# Substitutions in a minibinder against rubrerythrin

The target is a rubrerythrin diiron-binding domain-containing protein from Clostridia: MNALEFAVKMELEGEQYYREQAEINKDTSLHTVFQMLADDERMHAKILEQKAKKLDYTLEPNETLATAKHVFSNKDSVKSEIKVIPGQIDVYRAALENERESINLYEKYASEATDDEARILFNYLIQQEKEHYSIIDELVTLLSHSEEWVENAEFGVRKDY

The starting design is an 82-residue minibinder: DEERERLRERLDRLKRLKRRTEEYFERVIDAFEEALASNDPNGSDEERERLRLALLNARSEKRFINMRSERIIFLLEEELRQ

The predicted pose of the binder on its target:
Amino acid sequence: MNALEFAVKMELEGEQYYREQAEINKDTSLHTVFQMLADDERMHAKILEQKAKKLDYTLEPNETLATAKHVFSNKDSVKSEIKVIPGQIDVYRAALENERESINLYEKYASEATDDEARILFNYLIQQEKEHYSIIDELVTLLSHSEEWVENAEFGVRKDY
Amino acid sequence: DEERERLRERLDRLKRLKRRTEEYFERVIDAFEEALASNDPNGSDEERERLRLALLNARSEKRFINMRSERIIFLLEEELRQ
Repeated sequence: MNALEFAVKMELEGEQYYREQAEINKDTSLHTVFQMLADDERMHAKILEQKAKKLDYTLEPNETLATAKHVFSNKDSVKSEIKVIPGQIDVYRAALENERESINLYEKYASEATDDEARILFNYLIQQEKEHYSIIDELVTLLSHSEEWVENAEFGVRKDY
Repeated sequence: DEERERLRERLDRLKRLKRRTEEYFERVIDAFEEALASNDPNGSDEERERLRLALLNARSEKRFINMRSERIIFLLEEELRQ
């Protein structure tokens, strides 16, 4: 399996994950966010497949980050809508690590690219996955926020061992 | 040459661990599916919904563990081809 075929597989798996999370959240404002994340992953898979087949493709902006920011602007409402399922926060943390690993993979491919078209494609995907990372990071933060008791900036990040 | 053999051994261990992990989650998922199928229709709607959501989470957890394992295996296989 070559790098583009592997990337297609990973994007399609990510799509399925976000479809699963959309179903879990079907009665909340997060439903739209997870559906848009899934749609983005499907679009990424299609673009990568077209690149692998040497077909033409376009790199289009989308509204996923802006929509997620709008949904998260009312943090108390979002927190009250999220279904409490044992281990849900750990699944979101795993999604966050998955987005970070996708960024790292595409950064590797961008650095190894030998033509401008491939570099442009992988840089587009890096930006897309960074936006996904930011969305999931905010979600994890919302679910974990009540556990932060102290002003972190006041401590100045003292390294005790 | 010895270095490549160590990579092959690590790859084989990771593939076996991935298979064992997949089998574990498949058994967990099967157990949730059986519990949902055999749940008493007179039982709590809340309990059925909790089981359904737990099943969906187990599927997502299996998916992420597989995705991570597949990335590691893919990168090691690329290393061995060079």

The site is largely helical. The binder's second helix lies across acidic target residues (E13, E20, E23, E101) and nonpolar or aromatic ones (F6, M10, Y17, I24, I85).

All structures and outcomes here come from computation, and none from experiment. Each trial is compared with the parent, the best design so far, and its substitutions are dropped unless a new parent is declared.

## R to E at position 63

Binder R63 forms salt bridges with target E13 and E20 and rests against Q16 and Y17. If it becomes E, would binding suffer?

Result: Yes, predicted binding suffers. E63 finds no lasting contact, and the binder docks differently. A negative charge between two glutamates probably turns attraction into repulsion.

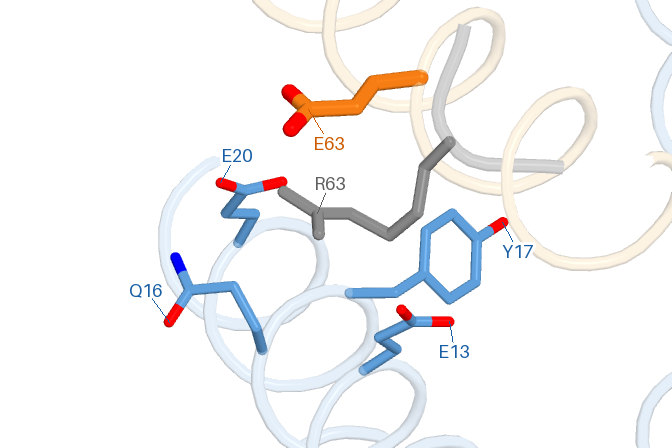
R to E at position 63 near target E13 and E20, with the old side chain gray, the new one orange and target residues blue. Each close-up shows one of several predicted models, with close polar atoms joined by dashes; only those that persist from model to model count as bonds in the text.

## N to H at position 57, R to H at position 63

Binder N57 hydrogen-bonds to target Q88, while R63 bridges E13 and E20. What's the verdict on histidine at both positions?

Result: Unfavourable, with much weaker predicted binding. H57 lies against target I24 and I85, and H63 reaches only Q16. Losing the salt bridges plausibly matters, though the two substitutions are not separated.

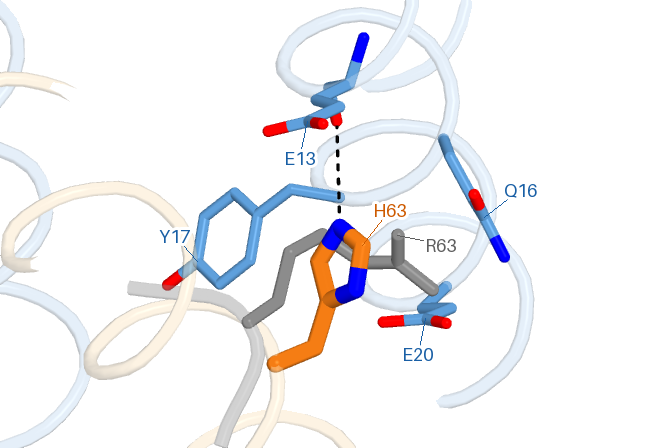
R to H at position 63, with target E13, Q16, Y17 and E20.

## S to H at position 60

Binder S60 sits against target Y17 and hydrogen-bonds to E20 and Q21. Is the histidine variant better, worse or a tie?

Result: Worse, and by a wide margin in the prediction. The variant cannot be placed reliably on the target, so its contacts are unknown. The ring may be too bulky for this spot.

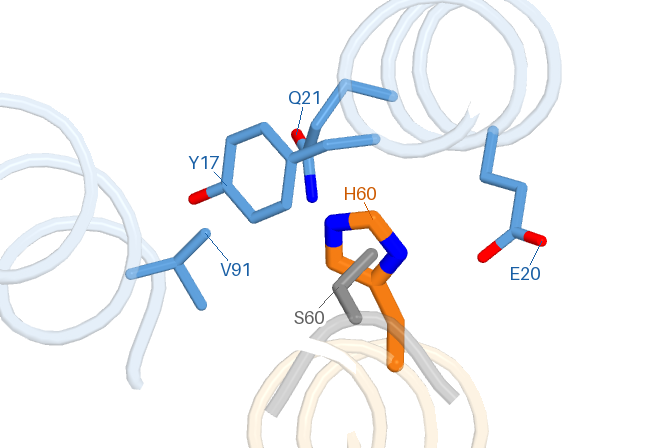
S to H at position 60, with target Y17, E20, Q21 and V91.

## M to V at position 67

Binder M67 lies over target E13 and G14. Is valine a neutral change?

Result: No, it is predicted to be detrimental. V67 touches only E13, and the binding arrangement changes. Glycine leaves a hollow on a helix, which a short, branched side chain probably cannot reach.

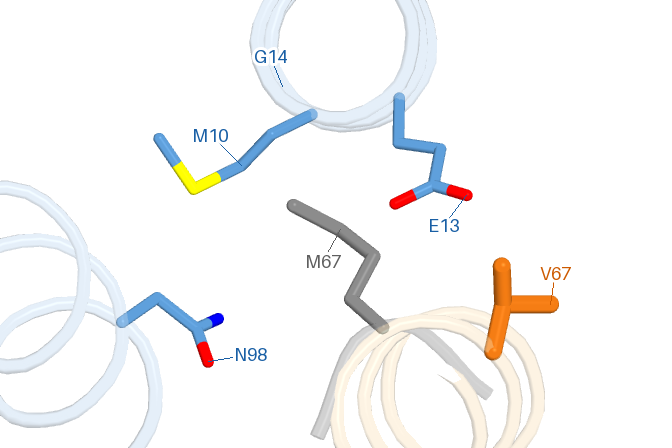
M to V at position 67, with target M10, E13, G14 and N98.

## R to K at position 71

Binder R71 leans on target F6 and M10, hydrogen-bonds to N98 and S102, and pairs with E101. What happens to affinity with lysine here?

Result: Predicted affinity falls. The binder shifts, and K71 keeps target F6 but pairs with E13, which binder R63 releases. Charge alone seems insufficient: arginine's broad tip can serve several partners at once.

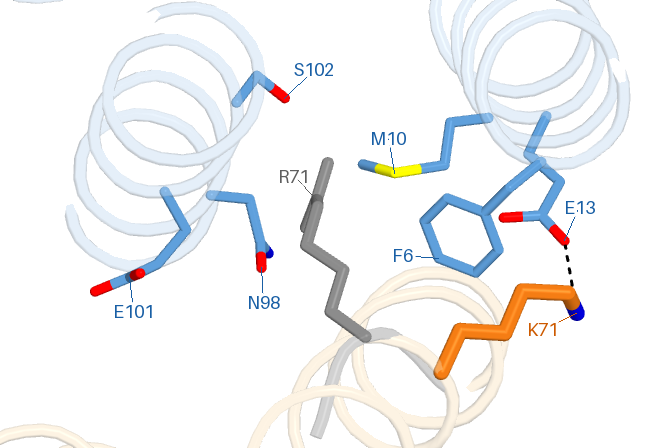
R to K at position 71, with target F6, M10, E13, N98, E101 and S102.

## L to I at position 56, S to A at position 60

Binder L56 touches target I24, and S60 meets Y17, E20 and Q21. Would binding suffer with isoleucine and alanine in their places?

Result: No, predicted binding improves, and this variant becomes the parent. I56 still touches target I24, and A60 keeps Y17 without serine's hydrogen bonds. Alanine is small and favours helices, which may help, but either substitution could be responsible.

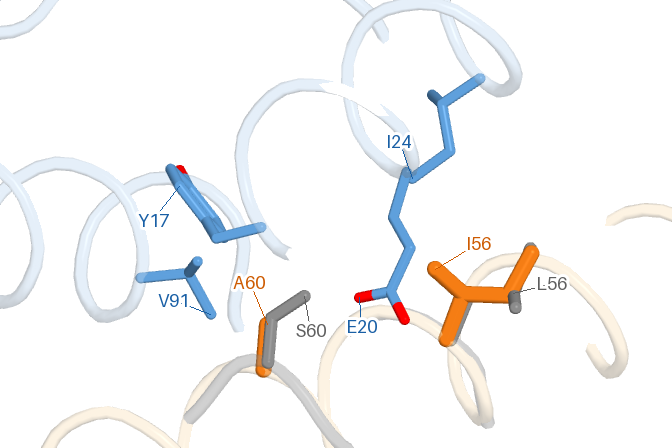
L to I at position 56 and S to A at position 60, with the old binder laid onto the new pose beside target Y17, E20, I24 and V91.

## L to I at position 53, R to N at position 68

Binder L53 nestles against target I24 and I85, and R68 forms a salt bridge with E101. What's the verdict on isoleucine at 53 with asparagine at 68?

Result: Unfavourable, as modelled binding weakens. I53 keeps both partners, while N68 only grazes target N98 and E101. The missing salt bridge is the likelier cause, though this pair cannot establish that.

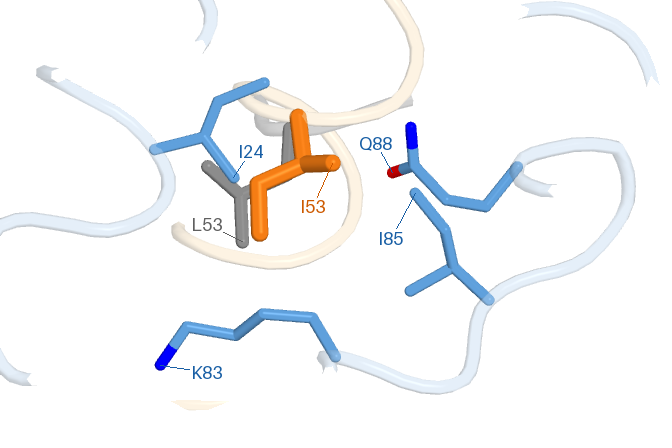
L to I at position 53, with target I24, K83, I85 and Q88.

## F to L at position 32, L to H at position 51

Binder F32, on the first helix, and L51 both touch target F155, outside the main site. With leucine at 32 and histidine at 51, is the variant better, worse or a tie?

Result: Worse, by prediction. Neither new residue holds on to the target, suggesting that the nonpolar contact around F155 contributes.

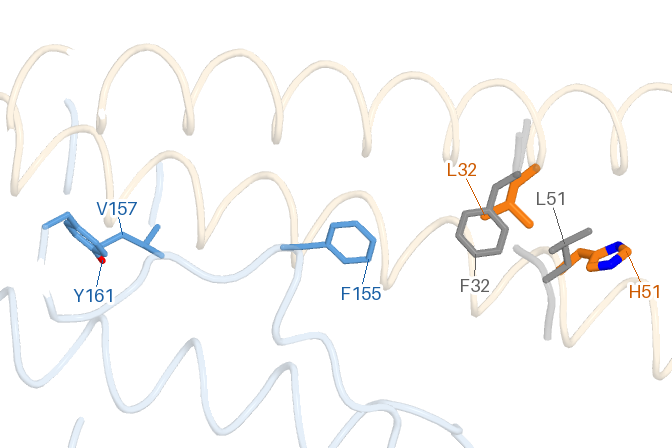
F to L at position 32 and L to H at position 51, with target F155, V157 and Y161.

## A to L at position 31

Binder A31 has no regular partner on the target. Is leucine a neutral change?

Result: Yes, about neutral in the prediction, and the parent stays. L31 finds no partner either, so the extra bulk apparently adds nothing.

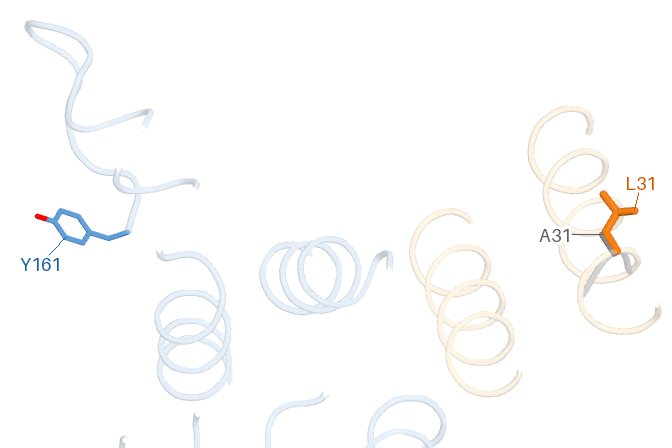
A to L at position 31, with target Y161.

## R to K at position 63, M to Y at position 67

Binder R63 bridges target E13 and E20, and in this parent M67 touches M10 and E13. What happens to affinity with lysine at 63 and tyrosine at 67?

Result: Predicted affinity falls sharply. K63 keeps only target E20, and Y67 only E13. Binder R71 also loses its salt bridge to target E101. Either substitution could be disturbing the neighbouring contacts.

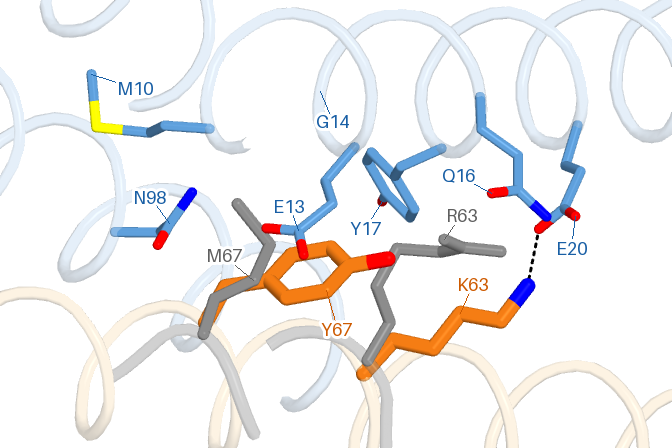
R to K at position 63 and M to Y at position 67, with target M10, E13, G14, Y17 and E20.

## F to Y at position 64, R to M at position 68

Binder F64 sits among target Y17, A94, A95 and N98, while R68 pairs with E101. Would binding suffer with tyrosine at 64 and methionine at 68?

Result: Yes, predicted binding suffers badly. Y64 loses target A95, M68 touches N98 and E101 without a charge, and binder R71's salt bridge also breaks. Crowding at 64, lost charge at 68, or both may be responsible.

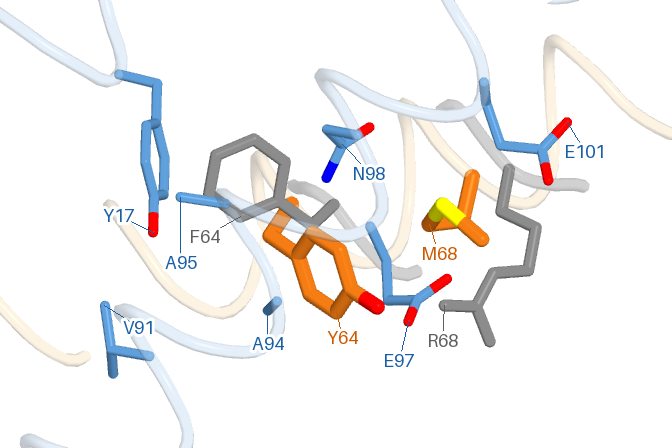
F to Y at position 64 and R to M at position 68, with target Y17, A94, A95, N98 and E101.

## L to I at position 51, R to W at position 71

Binder L51 touches target F155, and R71 has polar links to N98, E101 and S102. What's the verdict on isoleucine at 51 with tryptophan at 71?

Result: Strongly unfavourable in the model. The binder shifts, I51 loses contact, and W71 settles against target F6, A7, M10 and L105. Nonpolar packing seems a poor replacement for the polar links, although position 51 may contribute.

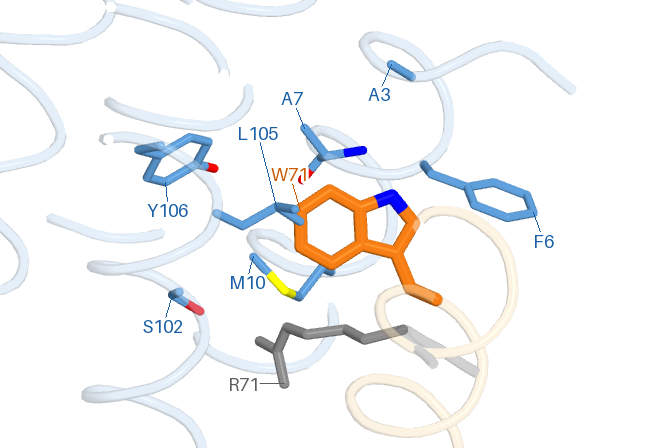
R to W at position 71, with target F6, A7, M10, S102 and L105.

## R to L at position 68

Binder R68 lies along target E101 and forms a salt bridge with it. Is the leucine variant better, worse or a tie?

Result: Much worse, as computed. L68 touches target E97, N98 and E101, but neither it nor binder R71 forms a salt bridge with E101. Together with the asparagine and methionine variants, this suggests that the acidic patch needs a positive partner.

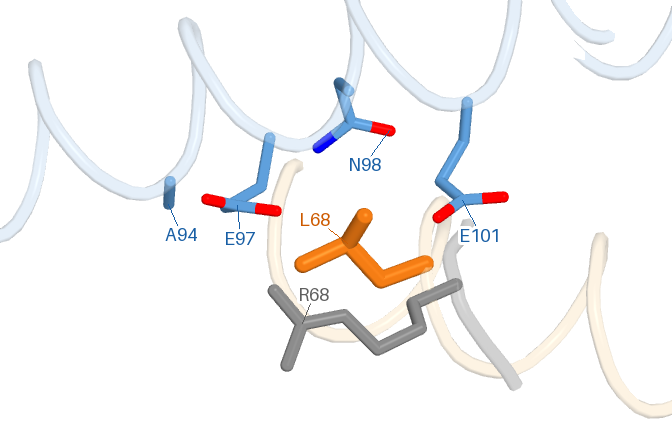
R to L at position 68, with target A94, E97, N98 and E101.

## R to H at position 71

Binder R71 spans target F6, M10, N98, E101 and S102. Is histidine a neutral change?

Result: No, the prediction finds it detrimental. H71 touches only target F6 and L105. Like lysine and tryptophan, it apparently cannot reproduce arginine's combination of reach, charge and hydrogen bonding.

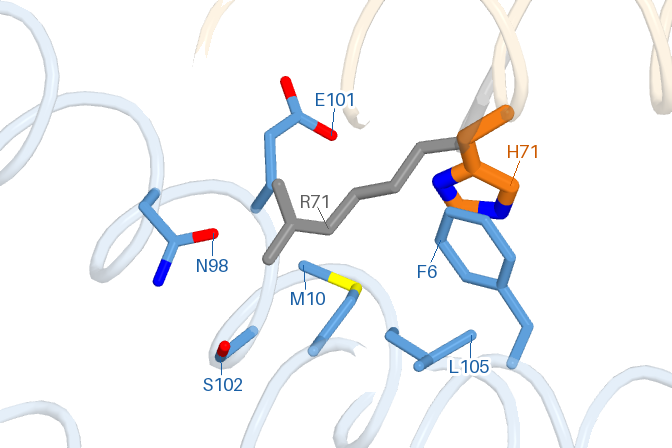
R to H at position 71, with target F6, M10, N98, E101, S102 and L105.

## F to L at position 32

Binder F32 rests against target F155. What happens to affinity when leucine is introduced on its own?

Result: Predicted affinity drops steeply. L32 has no stable target contact, so the aromatic ring may matter for reaching F155 or supporting the binder's fold. The contacts do not explain why adding histidine at 51 gave a smaller loss.

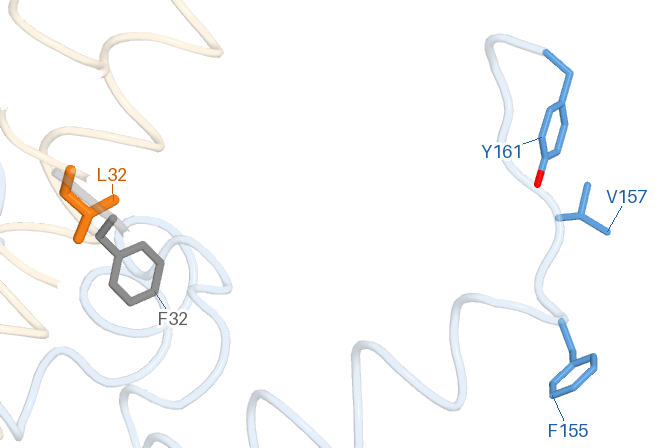
F to L at position 32, with target F155, V157 and Y161.

## F to A at position 64

Binder F64 presses against target Y17, A94, A95 and N98. Would binding suffer with alanine here?

Result: No, predicted binding improves, making this the new parent. A64 keeps target Y17 and forms a backbone hydrogen bond with N98. Binder R52, I56 and A60 also gain contacts, at target E23 or E20. Removing the ring may let the helix settle more snugly.

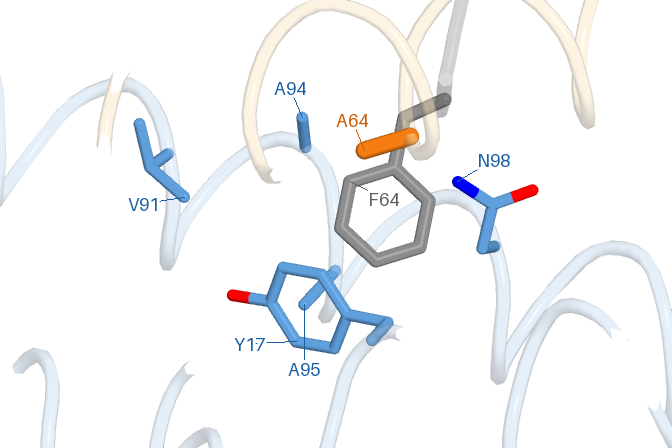
F to A at position 64, with target Y17, V91, A94, A95 and N98.

## M to S at position 67

Binder M67 now touches target E13, G14 and N98. What's the verdict on serine?

Result: Unfavourable, with a large predicted loss. S67 hydrogen-bonds to target E13, but the binder shifts, and its R63 and R71 each lose a salt bridge. Methionine's long, flexible chain probably fills this space better than serine, valine or tyrosine.

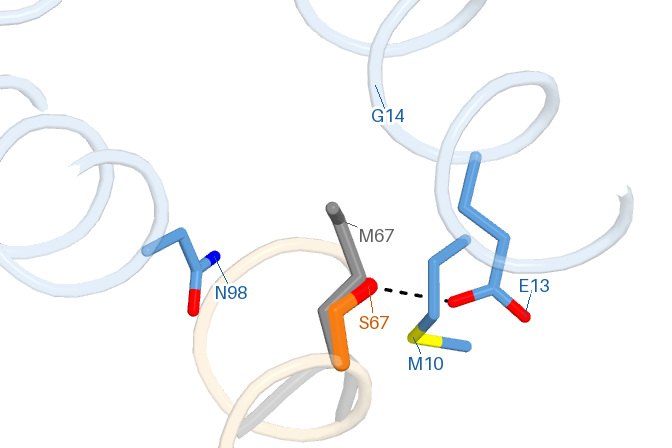
M to S at position 67, with target M10, E13, G14 and N98.

## E to D at position 26

Binder E26, on the first helix, makes no consistent target contact. Is the aspartate variant better, worse or a tie?

Result: Roughly a predicted tie, and the parent stays. D26 keeps the charge and remains clear of the target, which probably explains the similar outcome.

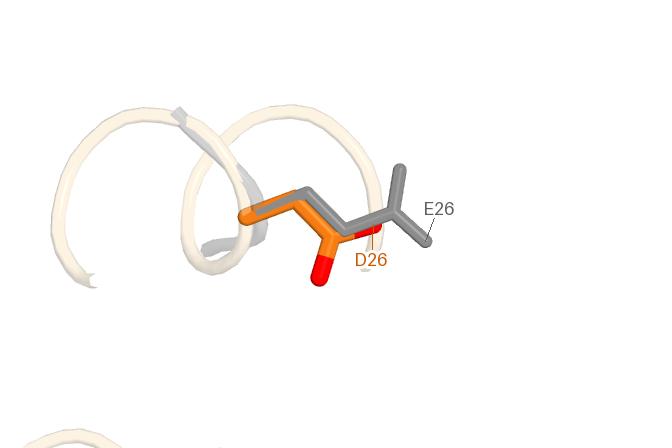
E to D at position 26, with no target residue close enough to draw.

## What this target wants

The best design carries L to I at position 56, S to A at position 60 and F to A at position 64: DEERERLRERLDRLKRLKRRTEEYFERVIDAFEEALASNDPNGSDEERERLRLALINARAEKRAINMRSERIIFLLEEELRQ

Its interface is modelled with confidence, and it is predicted to bind much better than the start.

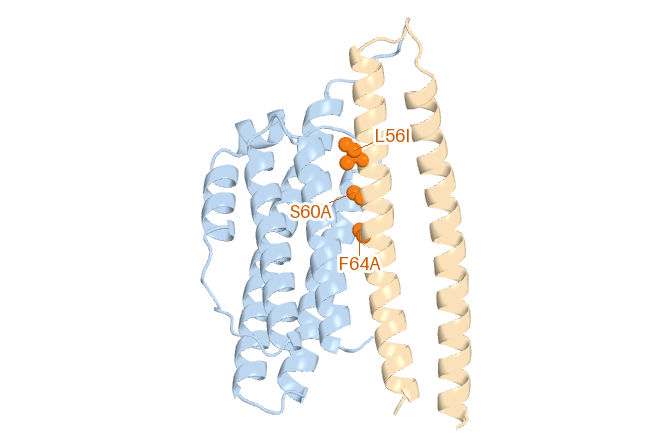
The final complex, with the target pale blue, the binder pale orange and side chains that differ from the start as orange spheres.

The predictions favour arginine at binder positions 63, 68 and 71. R63 pairs with target E13 and E20, R68 with E97 and E101, and R71 with E101 while also hydrogen-bonding to N98 and S102. Between them, they favour flexible methionine at 67 and small residues at 60 and 64, facing target Y17. Binder L53 and I56 cover target I24, and phenylalanine is preferred at binder position 32, although it lies outside the main site.

The predictions argue against removing or reversing those positive charges, substituting lysine at 71, shortening the side chain at 67, or placing rings at 60 and 64.